Student: The target is a DUF2190 family protein from Candidatus Hydrogenedentes.

Target sequence: MSQMSPAYTLTQRASGPVAAERFVTPSGEVCGEGAHPLGVAASAAAPGALFPVTVHGTAVVVSGAAVDANVAVSSDGEGRAVTATDGAVAGLSRQAATEAGQRIEVLLILGASAPEPDPEPEPDPEPDPDPDPDPDPDPDPDPEP

Starting minibinder: SMSYEEITDLIMYMEDRVRELAAQGKSEEEIFDIVYDEAIEKFNAEGNKERVKLLAEALIAQL

This is the structural model for those sequences.
Amino acid sequence: MSQMSPAYTLTQRASGPVAAERFVTPSGEVCGEGAHPLGVAASAAAPGALFPVTVHGTAVVVSGAAVDANVAVSSDGEGRAVTATDGAVAGLSRQAATEAGQRIEVLLILGASAPEPDPEPEPDPEPDPDPDPDPDPDPDPDPEP
Amino acid sequence: SMSYEEITDLIMYMEDRVRELAAQGKSEEEIFDIVYDEAIEKFNAEGNKERVKLLAEALIAQL
Repeated sequence: MSQMSPAYTLTQRASGPVAAERFVTPSGEVCGEGAHPLGVAASAAAPGALFPVTVHGTAVVVSGAAVDANVAVSSDGEGRAVTATDGAVAGLSRQAATEAGQRIEVLLILGASAPEPDPEPEPDPEPDPDPDPDPDPDPDPDPEP
Repeated sequence: SMSYEEITDLIMYMEDRVRELAAQGKSEEEIFDIVYDEAIEKFNAEGNKERVKLLAEALIAQL
């Protein structure tokens, strides 16, 4: 079912059986654990069948475990989304899953093993103003020369 | 990092180039080398090399 989020799809041919909403490789296979996917199968496919793969944008992925919203996810051994630890980051979850087998939206991340961390700039450059005690400890009684 | 629109443009560019080069009779290996290098350079996609590789493989597999 189409979401309101933008998505880009490519047609691939399944080289083996593909379950819907799993991470897949460019060869049309479900991804293994920690693999960097081409994208997400939008439908199931029998070997040799054509199927759409979402390669950019947001896709629905089956969860492989509980996953918080807004965390990096990677593929498990069945192409399901799990919280990323050391595996290739496939995307960012847009929804939480409370257990394996739930359908969650994932924002797909093109290319990088990890999304660029957003180092928050250190919060607040201090609001400054502690001017050091006065540069002239003996203020001039006359305000201006 | 690349915006959503830049990534969409990257994918569309790669699709067009793969098909164009195939129509010229280039081999899949030649198409991969050309399109991969062009995509990385044109879109400044050095930080996305693995994904560009995967896209190129997938697009060539569609031929």

All structures and binding effects here are computed, and none has been measured experimentally.

Classify the binder's R51L/L54N variant as affinity-enhancing, affinity-reducing, or neutral.

Tutor: Strongly affinity-reducing, by prediction. In the binder's third helix, R51 hydrogen-bonds to the backbone of target V55 and rests against target L110, while L54 covers target P26, H36 and L38. The variant has no reliable pose, but leucine cannot make that side-chain bond, and asparagine probably suits the largely nonpolar patch poorly.

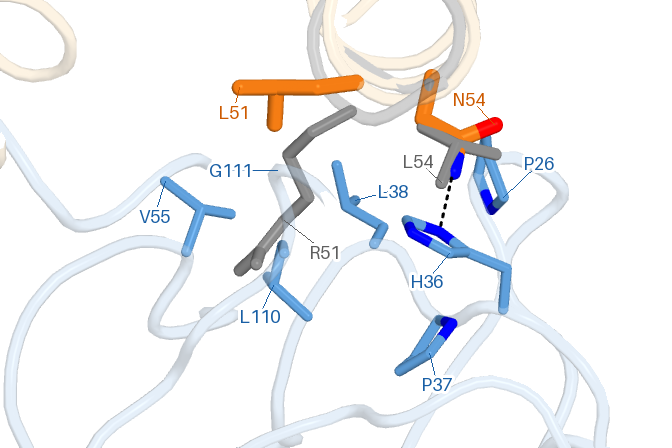
R51L/L54N near target P26, H36, L38, V55 and L110, with old side chains gray, new ones orange and target residues blue. Each close-up shows one of several predicted models, with close polar atoms joined by dashes; the description keeps to bonds found in a majority of the models.

Student: Would L54F/L59Q be a step backward?

Tutor: Yes, predicted binding worsens, and the model cannot place the binder confidently. Phenylalanine keeps position 54 hydrophobic, whereas glutamine puts a polar amide where binder L59 meets target L10. That may be the cost, though neither substitution is isolated.

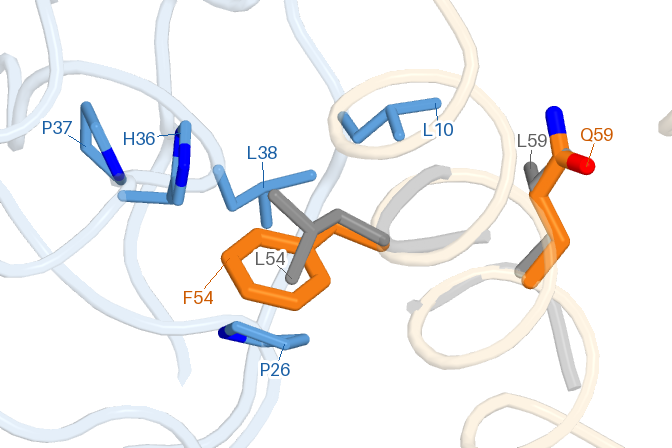
L54F/L59Q near target L10, P26, H36 and L38.

Student: I only have budget for variants that improve binding. Does L54Y/L55N qualify?

Tutor: It doesn't; predicted binding drops sharply. Binder L55 lies against target L38 and V55, both nonpolar, where asparagine would plausibly be a poor fit. With the pose uncertain, the tyrosine cannot be judged separately.

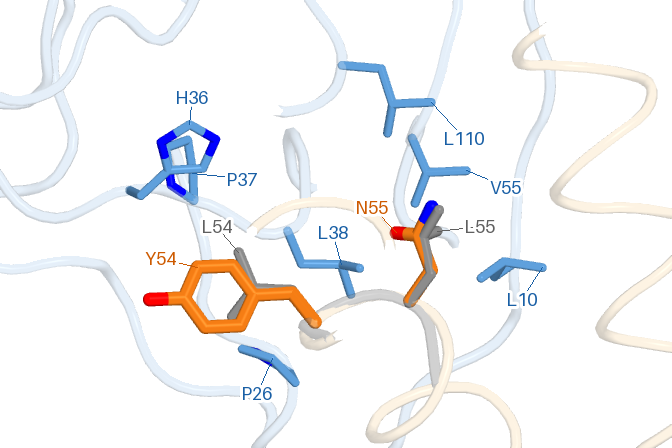
L54Y/L55N laid onto the starting pose, near target P26, H36, L38 and V55.

Student: Is M12P/L55V/E57R predicted to strengthen or weaken binding?

Tutor: To weaken it greatly, leaving no dependable pose. Proline could disrupt the first helix where binder M12 touches target Y8. Valine shortens the binder's reach toward target L38 and V55, and arginine reverses the charge beside target P26. Any of these could contribute.

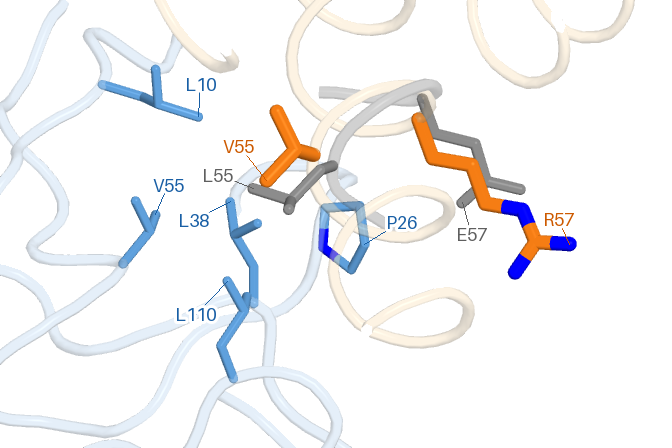
L55V/E57R near target P26, L38 and V55.

Student: How would you classify Y4A?

Tutor: As strongly affinity-reducing in the model, with no settled binding position. Binder Y4, in the first helix, packs against target P6 and H56, and its backbone hydrogen-bonds to H56. Alanine keeps the backbone, so the loss probably reflects the missing ring.

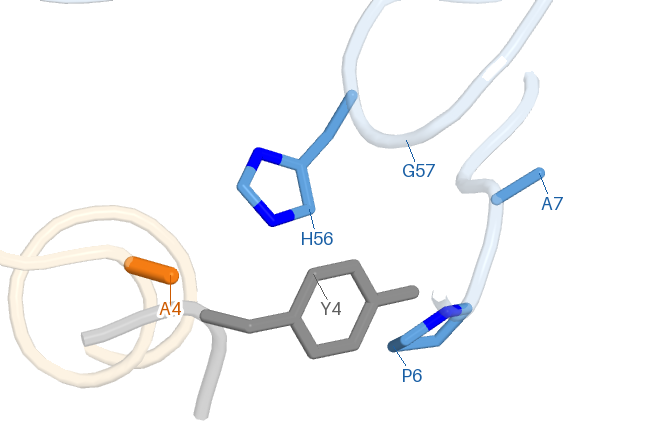
Y4A near target P6, H56 and G57.

Student: Would E50I be a step backward?

Tutor: No, a predicted step forward. Binder E50 touches target H36; isoleucine keeps that contact and adds target G111, suggesting that a nonpolar side chain fits better between these loop residues. Binder Y4 also gains a hydrogen bond to the backbone of target P6, while R51 loses its bond to target V55. This becomes the current lead.

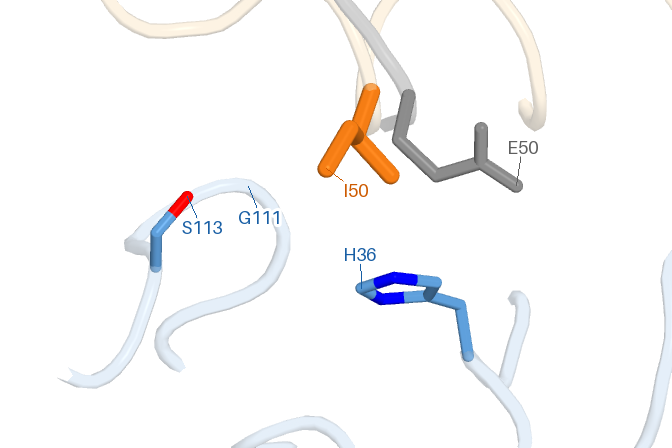
E50I near target H36 and G111.

Student: Does E57N on that lead earn a place in my budget?

Tutor: It doesn't; predicted binding goes down. Binder position 57 leans on target P26 both before and after, so the contacts don't explain the drop.

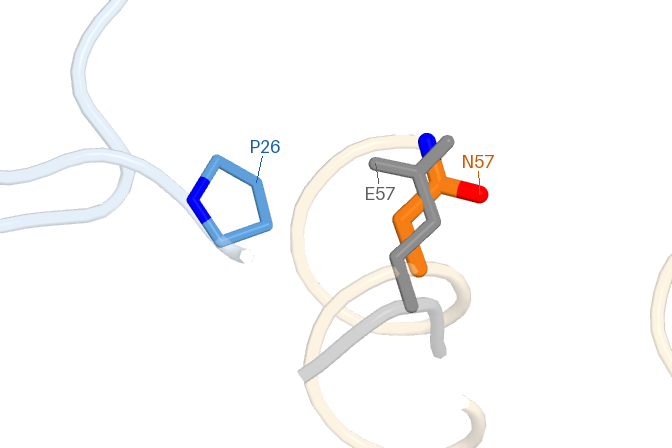
E57N beside target P26.

Student: Should T8S/I11N/A61L strengthen or weaken binding?

Tutor: It is predicted to weaken it substantially, and no clear pose emerges. Binder T8 and I11 both pack against target Y8, and serine and asparagine offer that ring less nonpolar surface, a plausible cause. Leucine also adds bulk where binder A61 only grazes target P26.

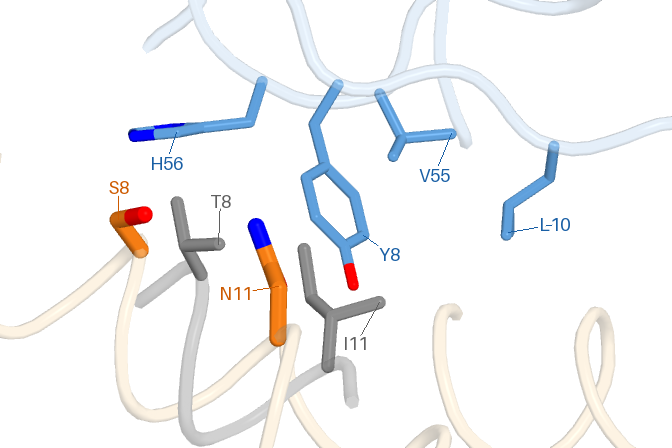
T8S/I11N near target Y8 and H56.

Student: Classify Y4H/I7L/N48F for me.

Tutor: Affinity-reducing, as modeled. Binder H4 retains the contacts with target H56 but loses both packing and hydrogen bonding to target P6. Binder L7 still meets H56, and F48, in a loop, reaches target A112 where asparagine only brushed L110. Binder L55 also loses target V55. The lost contacts may outweigh the new one.

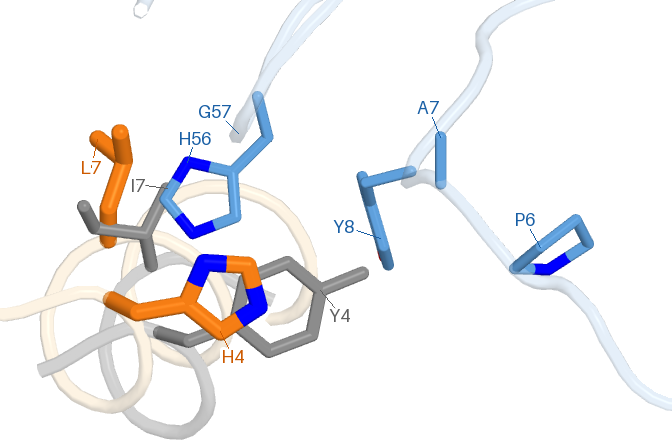
Y4H/I7L near target P6 and H56.

Student: Would E57L set the binder back?

Tutor: Yes, predicted binding worsens. Leucine touches target P26 just as glutamate does. The contacts offer no reason, but added hydrophobicity alone is evidently not enough here.

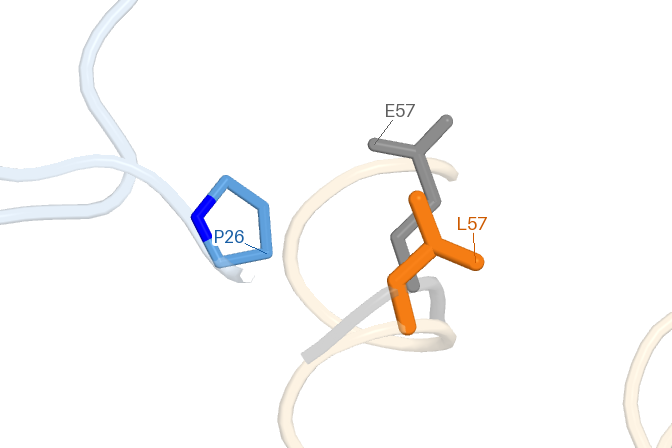
E57L beside target P26.

Student: Does K53E/E57Q qualify for my budget?

Tutor: It doesn't; predicted binding is about flat. Binder position 53 makes no lasting target contact with either charge, and glutamine, close to glutamate in shape, keeps the contact with target P26. The current lead stays.

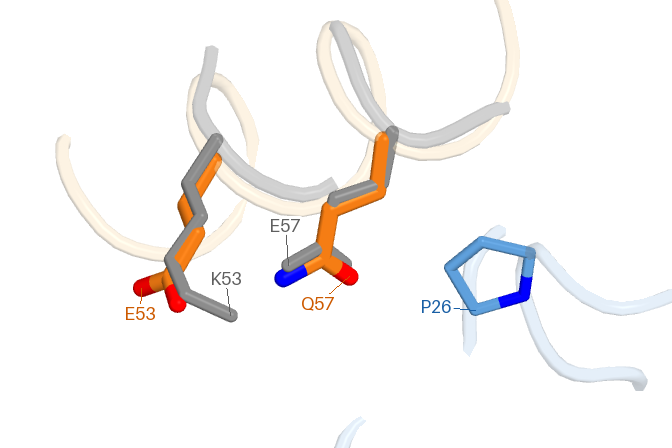
K53E/E57Q with target P26.

Student: Is M12N/R51Y expected to strengthen or weaken binding?

Tutor: To weaken it severely, with the binder's placement left uncertain. In the current lead, R51 packs against target L110 and hydrogen-bonds to its backbone, which a rigid tyrosine may be unable to copy. Asparagine also removes the methionine that rests on target Y8.

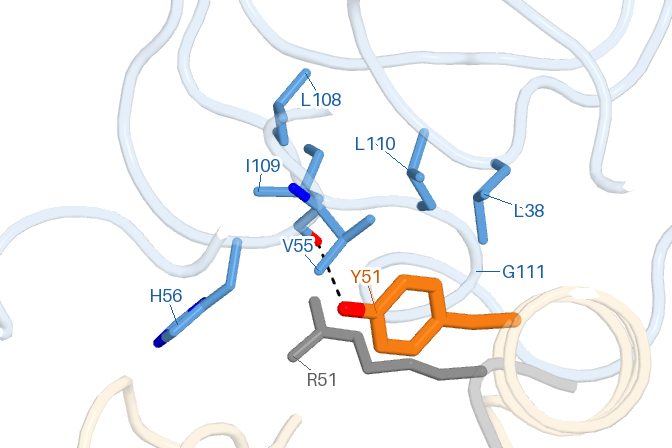
R51Y near target V55, H56 and L110.

Student: Which class does I7W/R51Y/L55W fall into?

Tutor: Strongly affinity-reducing, the model predicts, and it finds no convincing pose. Besides replacing the arginine, this puts tryptophans where binder I7 meets target H56 and binder L55 meets target V55. Three large rings may crowd the interface.

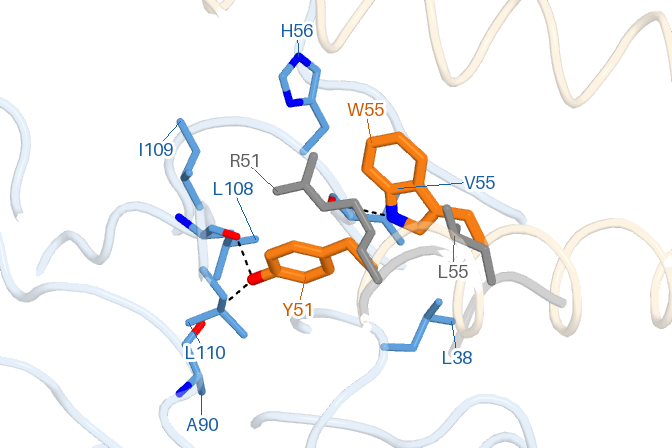
R51Y/L55W near target L38, V55 and L110.

Student: Would N48L/L54Y/E57V be a step backward?

Tutor: No, a step forward in predicted binding. Binder Y54 spans target P26, H36, P37 and L38, where the lead's leucine reaches only the first two. Binder V57 keeps P26, and L48 still just skims target L110.

In the first helix, Y4 gains target G57, I11 packs against target H56, and T8 hydrogen-bonds to it, though binder A58 in the third helix loses P26. Tyrosine's broader coverage is a plausible but unisolated contributor; its earlier loss came alongside L55N. All three substitutions enter the current lead.

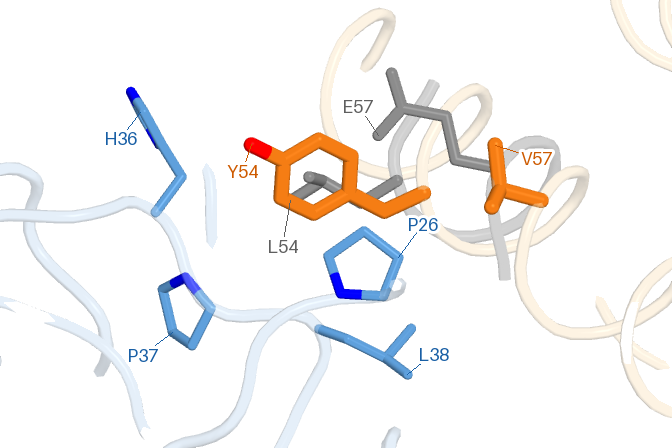
L54Y/E57V near target P26, H36, P37 and L38.

Student: Is S1K/I7V/A58Y worth my budget?

Tutor: No; predicted binding falls steeply, and the pose is unresolved. Binder A58 sits against target L38, its backbone hydrogen-bonded to target Q12, so tyrosine may not fit. Valine also trims the side chain facing target H56, while binder S1 has no stable contact to lose.

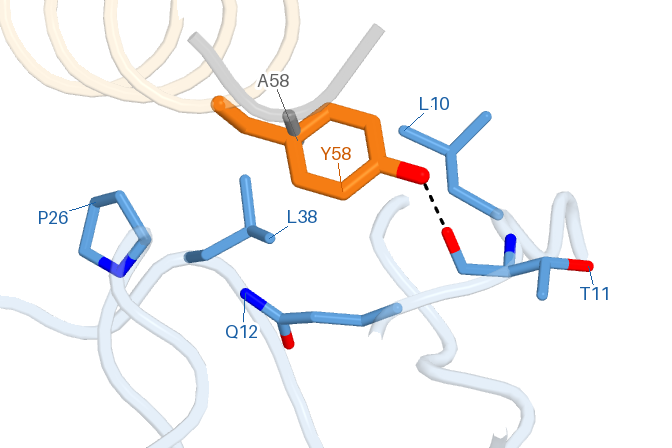
A58Y near target Q12, P26 and L38.

Student: Is E28D/L59M predicted to strengthen or weaken binding?

Tutor: Predicted to strengthen it. Binder position 28, in the second helix, has no regular target contact either way. Methionine packs against target L10 as leucine did, and the pose shifts. Its flexibility might ease the fit, but the contacts don't establish the cause. The current lead takes both substitutions.

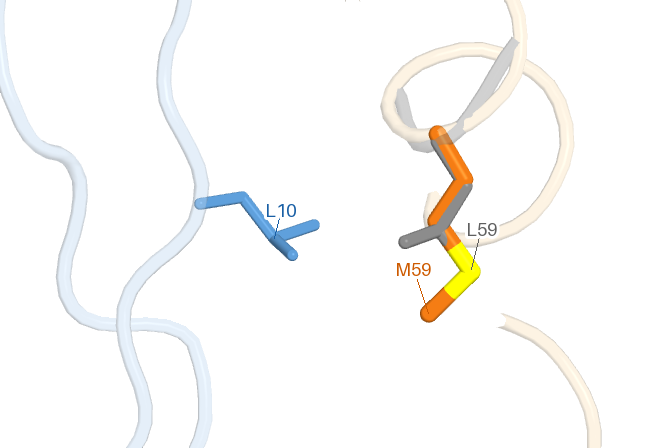
L59M beside target L10, with the previous binder laid onto the new pose.

Student: How do you classify K49D/Y54W?

Tutor: Predicted to be strongly affinity-reducing. Tryptophan keeps target P26, H36 and L38 and adds a hydrogen bond to the H36 backbone, but loses P37. The larger ring may fit less well. Binder position 49 stays out of steady contact, although its charge reversal could matter too.

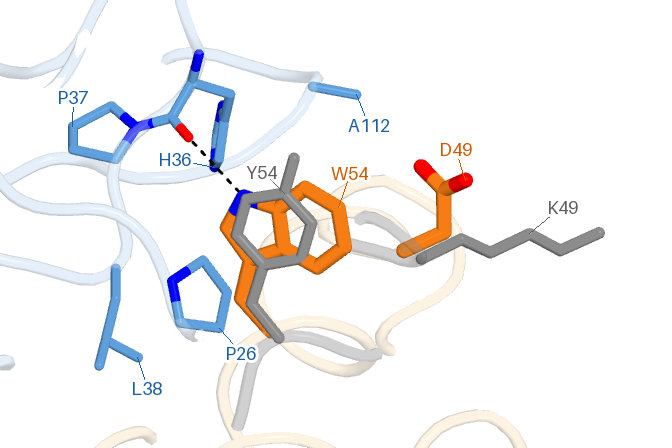
K49D/Y54W near target P26, H36, P37 and L38.

Student: Would A58L be a step backward?

Tutor: Yes, predicted binding worsens greatly. Leucine touches target L10, Q12 and L38, but the backbone hydrogen bond to Q12 disappears, the pose moves, and binder Q62 loses L10. Together with the A58Y variant, this suggests that bulk here displaces the helix.

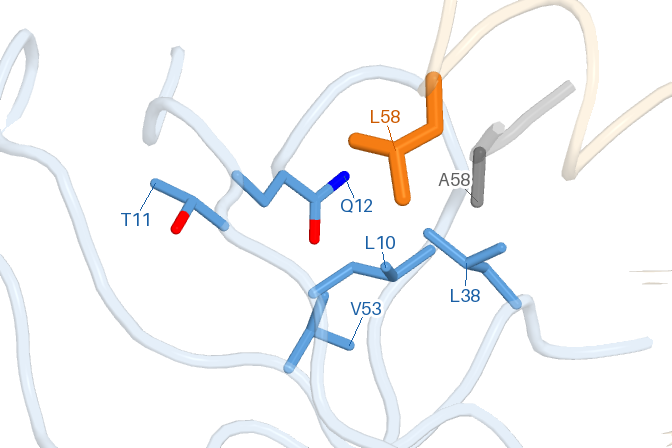
A58L near target L10, Q12 and L38.

Student: Does D37P/R51W make the budget?

Tutor: It doesn't; predicted binding goes far down. In the current lead, R51 hydrogen-bonds to target H56 and the V55 backbone. Tryptophan gives up both, instead packing against target H36, V55, L110 and G111 and bonding to the L38 backbone in a shifted pose. Arginine's bonds may matter more than that packing, but proline could also distort the binder's second helix, despite making no steady target contact.

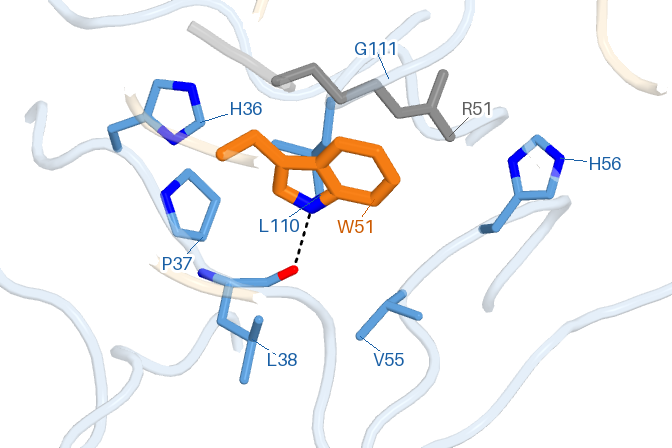
R51W near target H36, L38, V55, H56, L110 and G111.

Student: Which design comes out best overall?

Tutor: The one carrying E28D/N48L/E50I/L54Y/E57V/L59M, with a confidently modeled interface and much better predicted binding than the start.

Final sequence: SMSYEEITDLIMYMEDRVRELAAQGKSDEEIFDIVYDEAIEKFNAEGLKIRVKYLAVAMIAQL

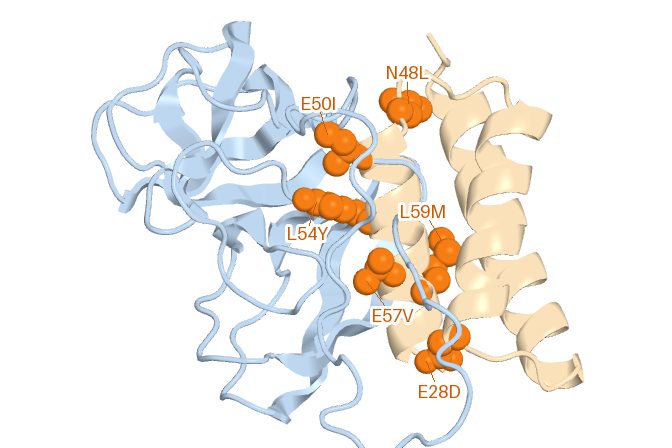
The final complex, with the target pale blue, the binder pale orange and the substituted side chains as orange spheres.

Student: What does this target want from a binder?

Tutor: The predictions favor two helices laid against its strands and neighboring loops. On the binder's first helix, keep tyrosine at 4 against target H56 and G57. Binder I7, T8, I11, M12 and E15 surround target H56 and Y8, combining nonpolar packing with hydrogen bonds from T8 and E15.

On the third helix, they favor isoleucine at 50 by target H36, arginine at 51 bonding to target V55 and H56, and tyrosine at 54 across target P26, H36, P37 and L38. Leucine at 55 meets target V55, alanine at 58 fits against target L38, methionine at 59 covers target L10, and binder Q62 bonds to the backbone of target T11. Valine at 57 is accommodated beside target P26, though its own contribution is unknown.

They disfavor alanine at binder position 4, bulk at 58, and asparagine or leucine at 57. Less certainly, because these came in combinations, avoid replacing R51, tryptophan at 54, prolines within helices, and polar side chains at the nonpolar contacts.